Mutating a nanobody against a PTS lactose/cellobiose transporter subunit IIA

The surface this nanobody covers is mostly helical: two stretches of helix and a loop at the end of the chain, with hydrophobic side chains set among charged ones. It belongs to the PTS lactose/cellobiose transporter subunit IIA of Bombilactobacillus mellis.

The target sequence: MDNKLITETAMKIIVHAGNARSLFHEIVKNNKQMDQELIINKIKEAEDELLKAHNIQTKLLQTEANGDKIVMTLLLSHAQDTLTEATMEEYVTKLFFNNREKIQ

The starting nanobody: QVQLQESGGGLVQAGGSLRLSCAASGSTLRYYPMGWYRQAPGKEREFVAGIRSTGDTKYADSVKGRFTISRDNAKNTVYLQMNSLKPEDTAVYYCAVSLTVVAIFINTGVDGIDYWGQGTQVTVSS

This is the structural model for those sequences.
Amino acid sequence: MDNKLITETAMKIIVHAGNARSLFHEIVKNNKQMDQELIINKIKEAEDELLKAHNIQTKLLQTEANGDKIVMTLLLSHAQDTLTEATMEEYVTKLFFNNREKIQ
Amino acid sequence: QVQLQESGGGLVQAGGSLRLSCAASGSTLRYYPMGWYRQAPGKEREFVAGIRSTGDTKYADSVKGRFTISRDNAKNTVYLQMNSLKPEDTAVYYCAVSLTVVAIFINTGVDGIDYWGQGTQVTVSS
């Protein structure tokens, strides 16, 4: 896999993970102005972005497992960090709703 | 704390059908991806089917076309309709909830699951 393709792949991961992170931030900050249907639709949109980012990561891992060399770059490392952060924000956002909906 | 209780397992002849139910208590499940996993004797627990809060689904290749996952958020319940059952489908079936969509839809191992049910036995006789 050449360095130009690695850079493009890393940027796609960063964009999709960043979009997901932004949507989860919006949900957490603005949920009191949102009805349940809007919250669910925003969660769907954020999850779609996470799935896109993770699918790209999975293809990259499969490429390496099939014997193609992938040179680790600072940008690719940042892409992995951004995706991990977005996944953690998904978890925190959903825990927030789990705790909010426990009102007796 | 979410608690999950499966029902609907049993003994069935090959080619038959069963419908599993998983009822949740302690919290609503409307925001969470959910799935069904199964474990045959001496085997590791494996992904069967997953469903997102809005209804999008994923299936293991071995069950695609035969099994249908669905959810009823008003009843806080997830279902697995199992048709054209084979002896190879014999297993304990577990309801699962994850807070991360990737755990159900991409990385379908057991490590990403946050809540498990107790399991229900499905036995398919030849």

All structures and effects here come from computation, and none has been measured. Residues are numbered sequentially along each chain, without an antibody numbering scheme. Mutations are always in the binder, and the residues they contact are the target's. Each mutant is made from, and compared with, the best design so far, called the parent.

1. What happens with T54→E/V101→W/I106→T/D114→F? The binder's T54 rests on the target's K44, V101 on E47 and L51, and I106 on L51 and H54, while D114 grazes Y91. Predicted binding is much weaker, and the starting design remains the parent. No reliable pose emerges. Tryptophan may be too large for valine's site, but four changes leave the cause open.

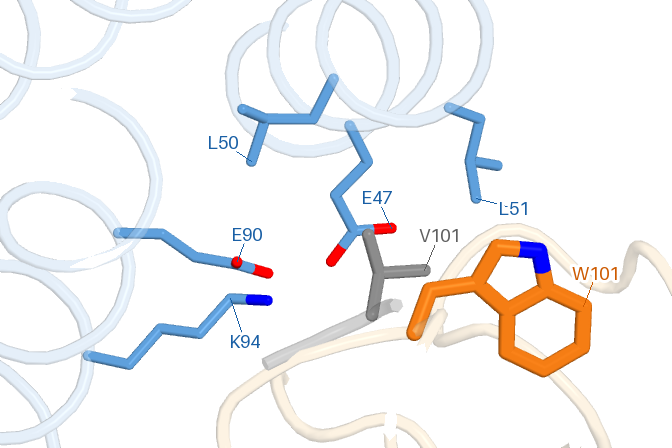
V101→W overlaid on the parent's pose near E47, L51 and E90, with the old side chain gray, the new one orange and target residues blue. Throughout, dashed lines are the polar contacts of just the one model drawn; the text goes by what most predictions agree on, which may be fewer bonds.

2. What does T54→E do alone, in CDR2, where threonine leans on K44? It is expected to enhance affinity, and this mutant becomes the parent. Glutamate keeps K44 and also reaches I40. Elsewhere, the binder's Y31 gains packing on Q36, and T28 loses it on E101. Longer reach may help, as may a negative charge near lysine, though no salt bridge appears.

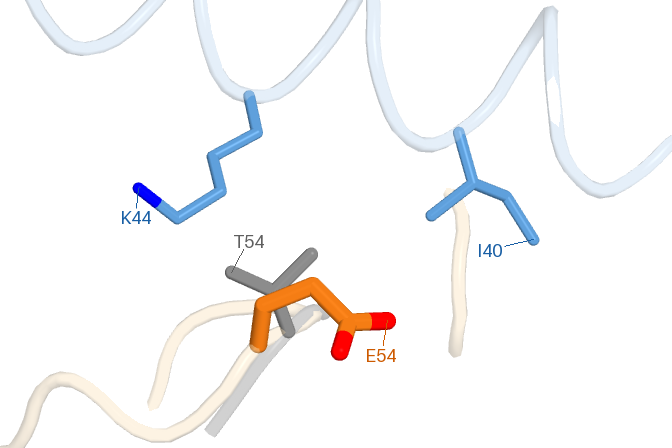
T54→E beside the target's I40 and K44.

3. How does T28→N/E54→V/D56→S/V110→L fare? T28 brushes Q36, E101 and I103, E54 lies against I40 and K44, D56 is near the like-charged D48, and V110 has no lasting contact. Predicted binding falls sharply. Valine 54 keeps only K44, asparagine 28 just skims E101, and the other two make no stable contact. These modest losses do not single out a cause.

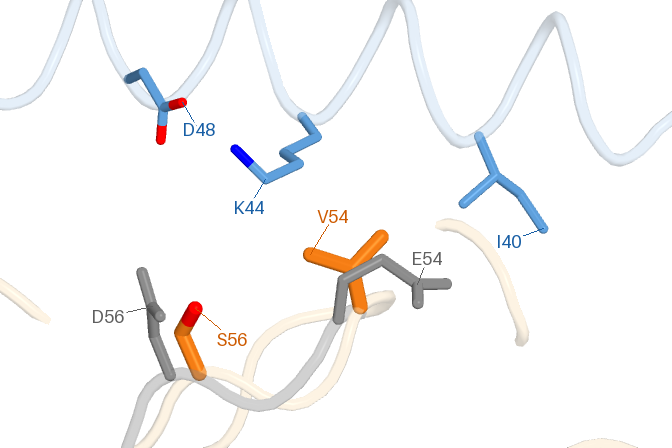
E54→V and D56→S with the target's I40, K44 and D48.

4. What about I106→Y, where the CDR3 isoleucine sits against L51, H54 and N55? This is expected to reduce affinity greatly. Tyrosine packs on H54, N55 and T58 and hydrogen-bonds to T58 and the H54 backbone, but it leaves L51. The new polar bonds apparently cannot repay the loss of a close hydrophobic fit.

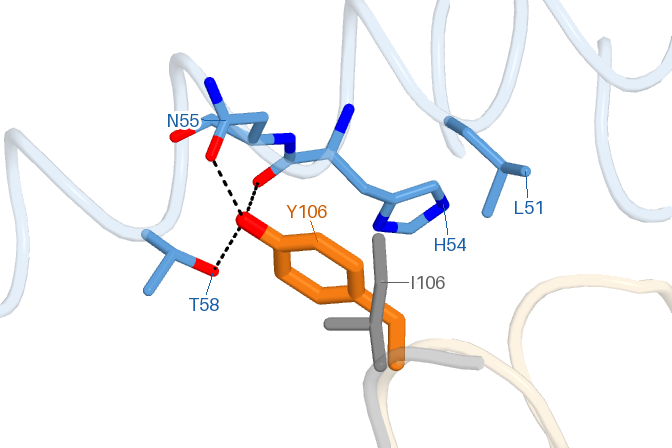
I106→Y among the target's L51, H54, N55 and T58.

5. Where does Y32→S/P33→W/R52→H/L99→K lead? Y32 packs and hydrogen-bonds at K94 and N98, and P33 grazes E47 and K94. R52 forms salt bridges with E47 and D48, and L99 nestles against Y91, K94 and L95. Predicted binding is far weaker, with no dependable pose. Losing the salt bridges and placing lysine beside K94 are both plausible costs, though neither is isolated.

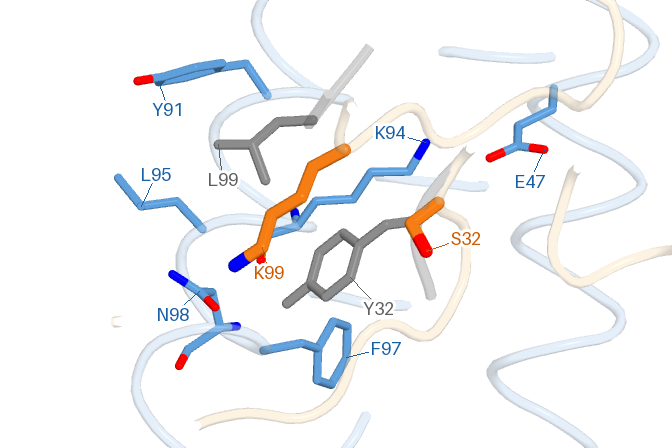
L99→K and Y32→S overlaid on the parent's pose near Y91, K94, L95 and N98.

6. And Y32→W/P33→N/V102→H/F105→M? Y32 lies on K94 and N98, P33 is at the fringe of E47 and K94, V102 touches H54, and F105 skims L51. The set is expected to reduce affinity. Asparagine 33 gains a hydrogen bond to E47, and positions 102 and 105 keep their partners, while tryptophan 32 retains only packing on N98. Tyrosine's lost bonds or proline's lost rigidity could contribute.

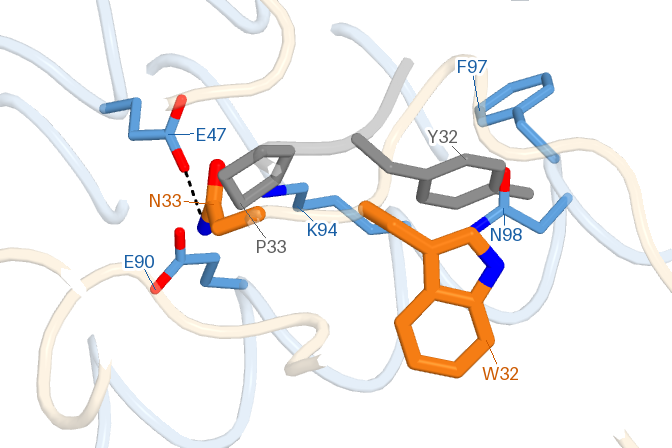
Y32→W and P33→N near the target's E47, K94 and N98.

7. What follows from T100→R, at a CDR3 threonine that packs against E90 and Y91? Predicted binding is much weaker, and the complex cannot be modelled with confidence. Arginine could in principle pair with E90, but a long side chain probably lacks room here.

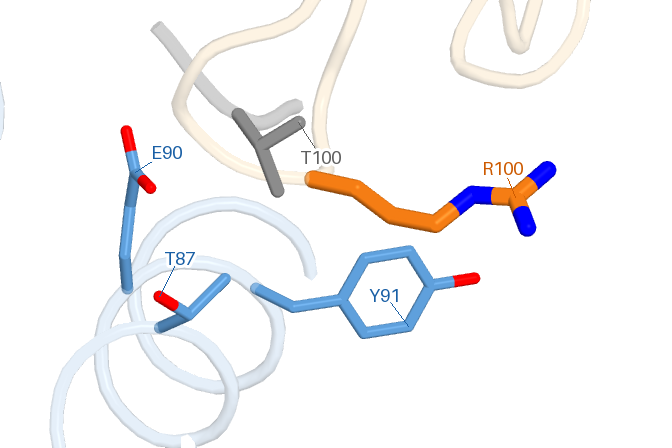
T100→R overlaid on the parent's pose beside T87, E90 and Y91.

8. How do the conservative changes D56→E/V101→L/F105→L/Y115→F play out? D56 is close to D48, V101 packs on E47 and L51, F105 brushes L51, and Y115 hydrogen-bonds to N98. A large drop in affinity is expected, and the pose becomes uncertain. Phenylalanine cannot make tyrosine's hydrogen bond, and leucine branches differently from valine, so either might matter.

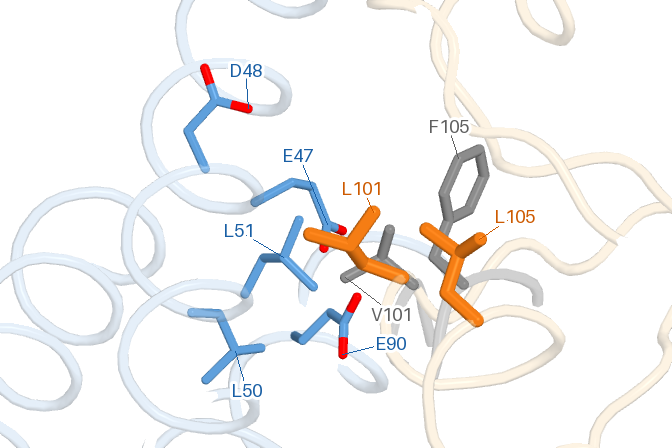
V101→L and F105→L near the target's E47, L51 and E90.

9. What if the threonine against E90 and Y91 takes a neutral replacement, T100→Q? Predicted binding is again far weaker, without a trustworthy pose. Since glutamine and arginine each have this effect alone, length or shape is a likelier problem than charge.

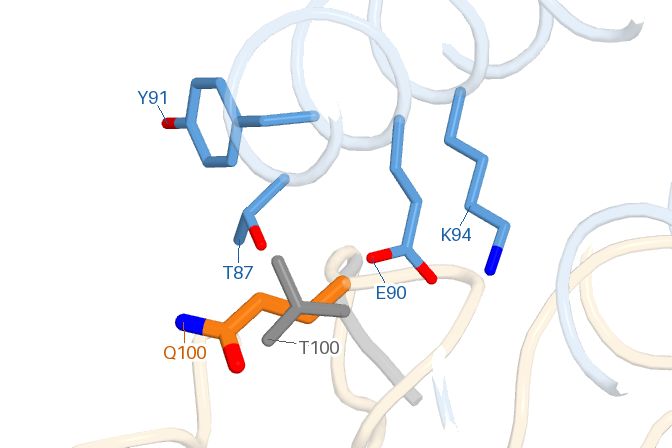
T100→Q overlaid on the parent's pose among T87, E90, Y91 and K94.

10. What comes of D56→Q, which removes a negative charge near the target's D48? Predicted binding is weaker. Glutamine makes no persistent contact, so the interface offers no explanation. The aspartate may support its own loop in a way that outweighs the repulsion.

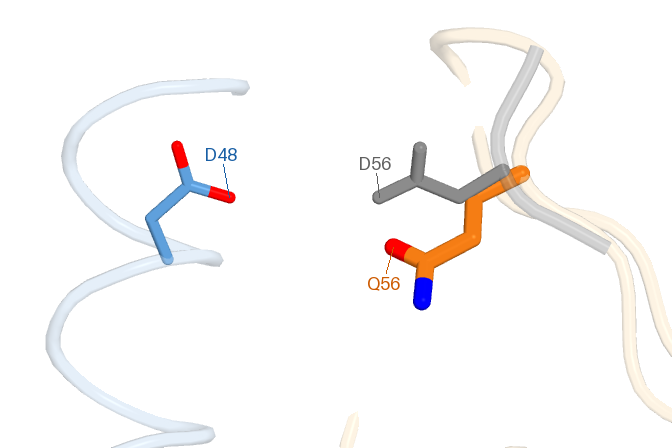
D56→Q and the target's D48.

11. What is the effect of Y31→W/Y32→S/T100→H/V102→L? Y31 packs on Q36, I39, I40, I43, F97 and E101 and hydrogen-bonds to Q36 and E101. Y32 meets K94 and N98, T100 meets E90 and Y91, and V102 meets H54. This is expected to reduce affinity severely, and no clear pose results. Larger side chains at 31 and 100 may crowd their sites, but their effects cannot be separated.

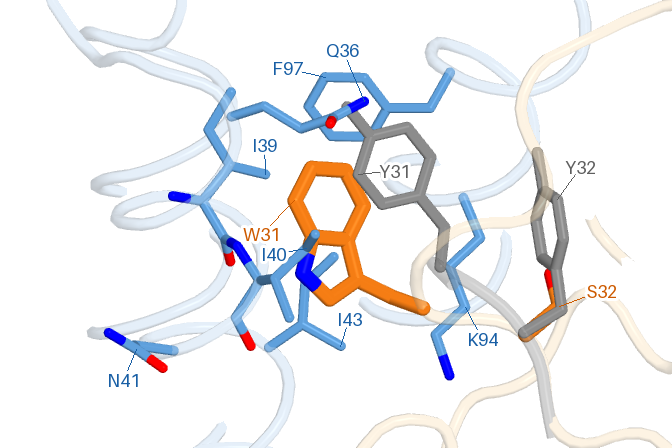
Y31→W and Y32→S overlaid on the parent's pose near I39, I40, I43, K94 and F97.

12. How about R30→F/Y31→E/T100→R/D114→F? In this parent, R30 pairs with E37 and rests on I40, Y31 fills the patch around I39, I43 and F97, T100 adjoins E90 and Y91, and D114 grazes Y91. Predicted binding drops steeply, with no credible pose. T100→R does that alone, so we learn little about the rest, although glutamate seems ill suited to a hydrophobic patch beside E101.

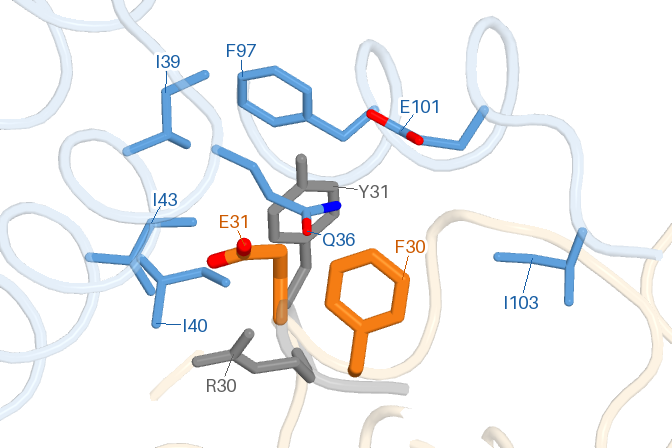
Y31→E and R30→F overlaid on the parent's pose near Q36, I40, F97 and E101.

13. What does Y32→D bring, in place of a ring that packs and hydrogen-bonds at K94 and N98? Predicted binding is much weaker. Aspartate forms a salt bridge with K94 but gives up N98. The binder's Y31 also loses packing on Q36, and R52 its bond to the K44 backbone. One ion pair seems poor compensation for these losses.

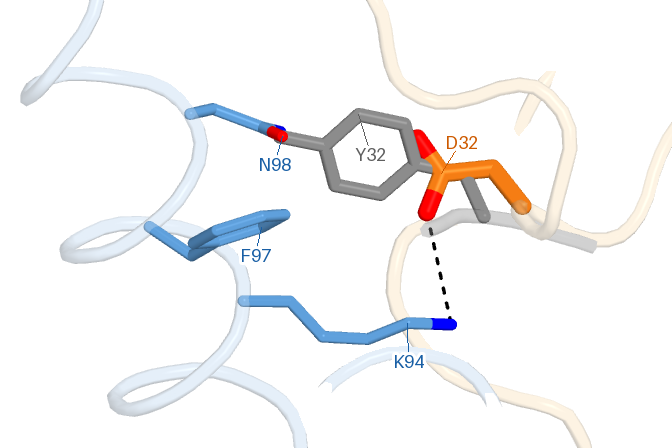
Y32→D beside the target's K94, F97 and N98.

14. What happens under S27→R/R52→T/S53→T/D56→A? S27 lightly touches F97, N98, E101 and I103, R52 bridges to E47 and D48, S53 skims I40, and D56 neighbours D48. Affinity is expected to fall greatly, and no pose is well supported. Threonine cannot replace arginine's salt bridges, a reasonable but unisolated explanation.

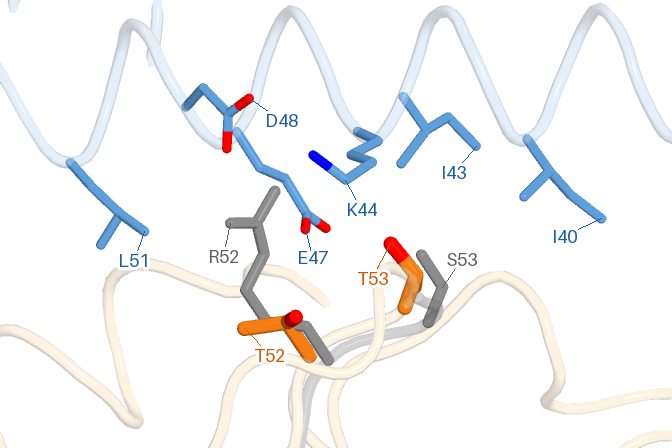
R52→T and S53→T overlaid on the parent's pose near I40, K44, E47 and D48.

15. And what of L29→V/Y32→S/E54→A/V102→A, all smaller side chains? L29 has no regular partner, Y32 lies on K94 and N98, E54 on I40 and K44, and V102 on H54. Predicted binding is stronger, and this mutant is the new parent. Serine 32 hydrogen-bonds to N98, valine 29 brushes it, and the alanines keep K44 and H54. Elsewhere, T28 gains packing on N98, R30 a salt bridge with E101, and T100 packing on T87. Less bulk may let the loops settle closer, though no single mutation can take the credit.

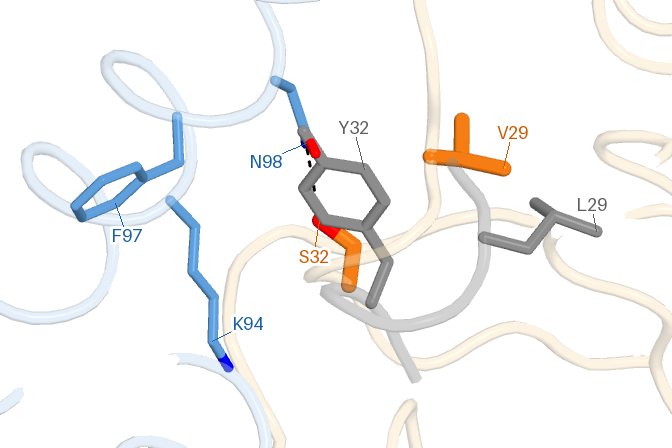
Y32→S and L29→V near the target's K94, F97 and N98.

16. What does T28→N do alone, now that threonine packs on N98 and shares a backbone hydrogen bond with E101? It is expected to reduce affinity substantially. Asparagine holds no lasting contact. Threonine's compact, branched shape may help seat CDR1, which would also fit the third mutant's result.

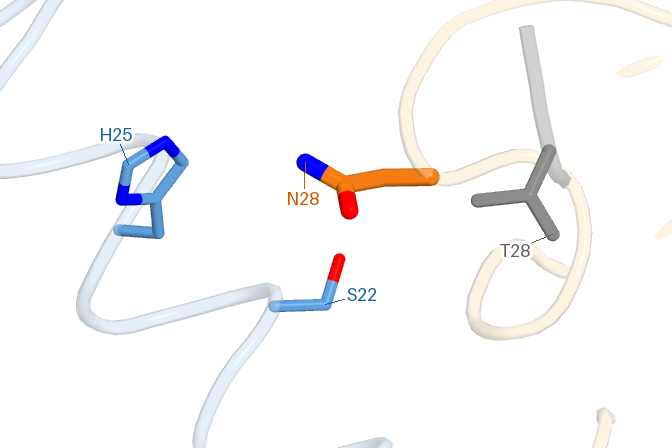
T28→N with the parent overlaid on the mutant's pose, near the target's S22 and H25.

17. How does V29→T/R52→H/T100→S/I106→V turn out? V29 grazes N98, R52 pairs with E47 and D48, T100 packs on T87, E90 and Y91, and I106 on L51 and H54. Predicted binding is far weaker. Histidine 52 touches K44 and hydrogen-bonds to E47 but forms no salt bridge. Serine 100 only skims T87 and E90, valine 106 loses L51, and threonine 29 loses N98. Despite new contacts from S27 and F105, several anchors appear to loosen together.

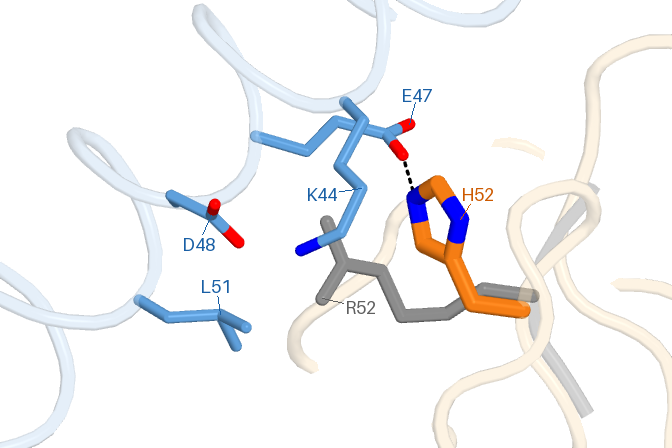
R52→H among the target's K44, E47, D48 and L51.

18. What results from D114→I, at a CDR3 aspartate that only brushes Y91? A large loss of affinity is predicted. Isoleucine finds no stable partner, and the binder's R52 loses its bond to the K44 backbone. These changes hardly explain so large an effect, and the aspartate may help shape CDR3.

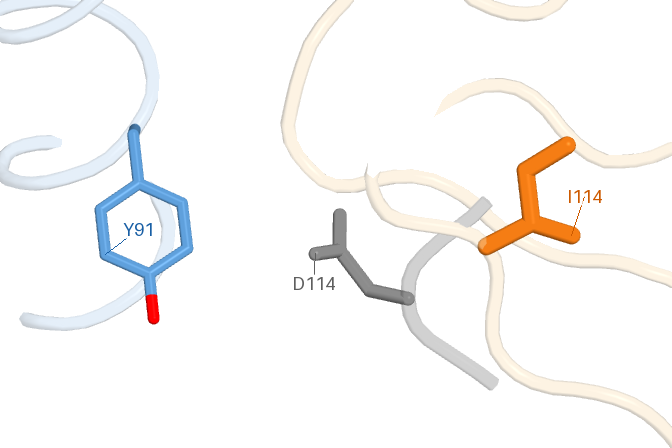
D114→I and the target's Y91.

19. Where does G26→L/R52→G/L99→N/T100→V take us? G26 shares a backbone hydrogen bond with I103, R52 pairs with E47 and D48, L99 packs on Y91, K94 and L95, and T100 on T87, E90 and Y91. Predicted binding is much weaker, and no convincing pose remains. Removing both salt bridges and a hydrophobic anchor probably costs too much, though the shares are unknown.

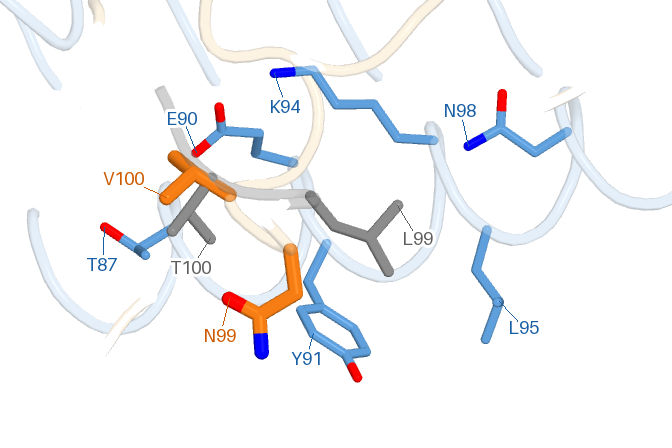
L99→N and T100→V overlaid on the parent's pose near T87, E90, Y91, K94 and L95.

The best design is the fifteenth mutant, which differs from the start by L29→V/Y32→S/T54→A/V102→A. Its interface is modelled with confidence, and its predicted binding is far stronger than the starting nanobody's.

Its sequence: QVQLQESGGGLVQAGGSLRLSCAASGSTVRYSPMGWYRQAPGKEREFVAGIRSAGDTKYADSVKGRFTISRDNAKNTVYLQMNSLKPEDTAVYYCAVSLTVAAIFINTGVDGIDYWGQGTQVTVSS

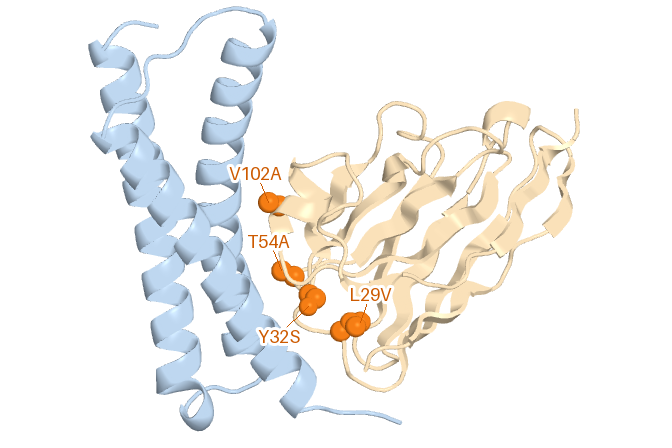
The final complex, with the target pale blue, the binder pale orange and side chains that differ from the start as orange spheres.

What, then, does this target want from a binder? Single mutations give the firmest guidance: the predictions favor threonine at 28 against N98, a compact threonine at 100 against T87, E90 and Y91, and isoleucine at 106 against L51 and H54. They also favor keeping the aspartates at 56 and 114, although these hardly touch the target.

Other anchors are inferred from contacts and combined mutations. The binder's Y31 supplies an aromatic ring for I39, I40, I43 and F97, and arginines at 30 and 52 meet the acidic E101, E47 and D48. L99 provides hydrophobic packing on Y91 and L95, and V101 does so on L51. Around these anchors, the predictions favor smaller residues at 29, 32, 54 and 102, taken as a set. They disfavor long side chains at 100, aspartate at 32, and giving up a close hydrophobic fit at 106 for extra hydrogen bonds.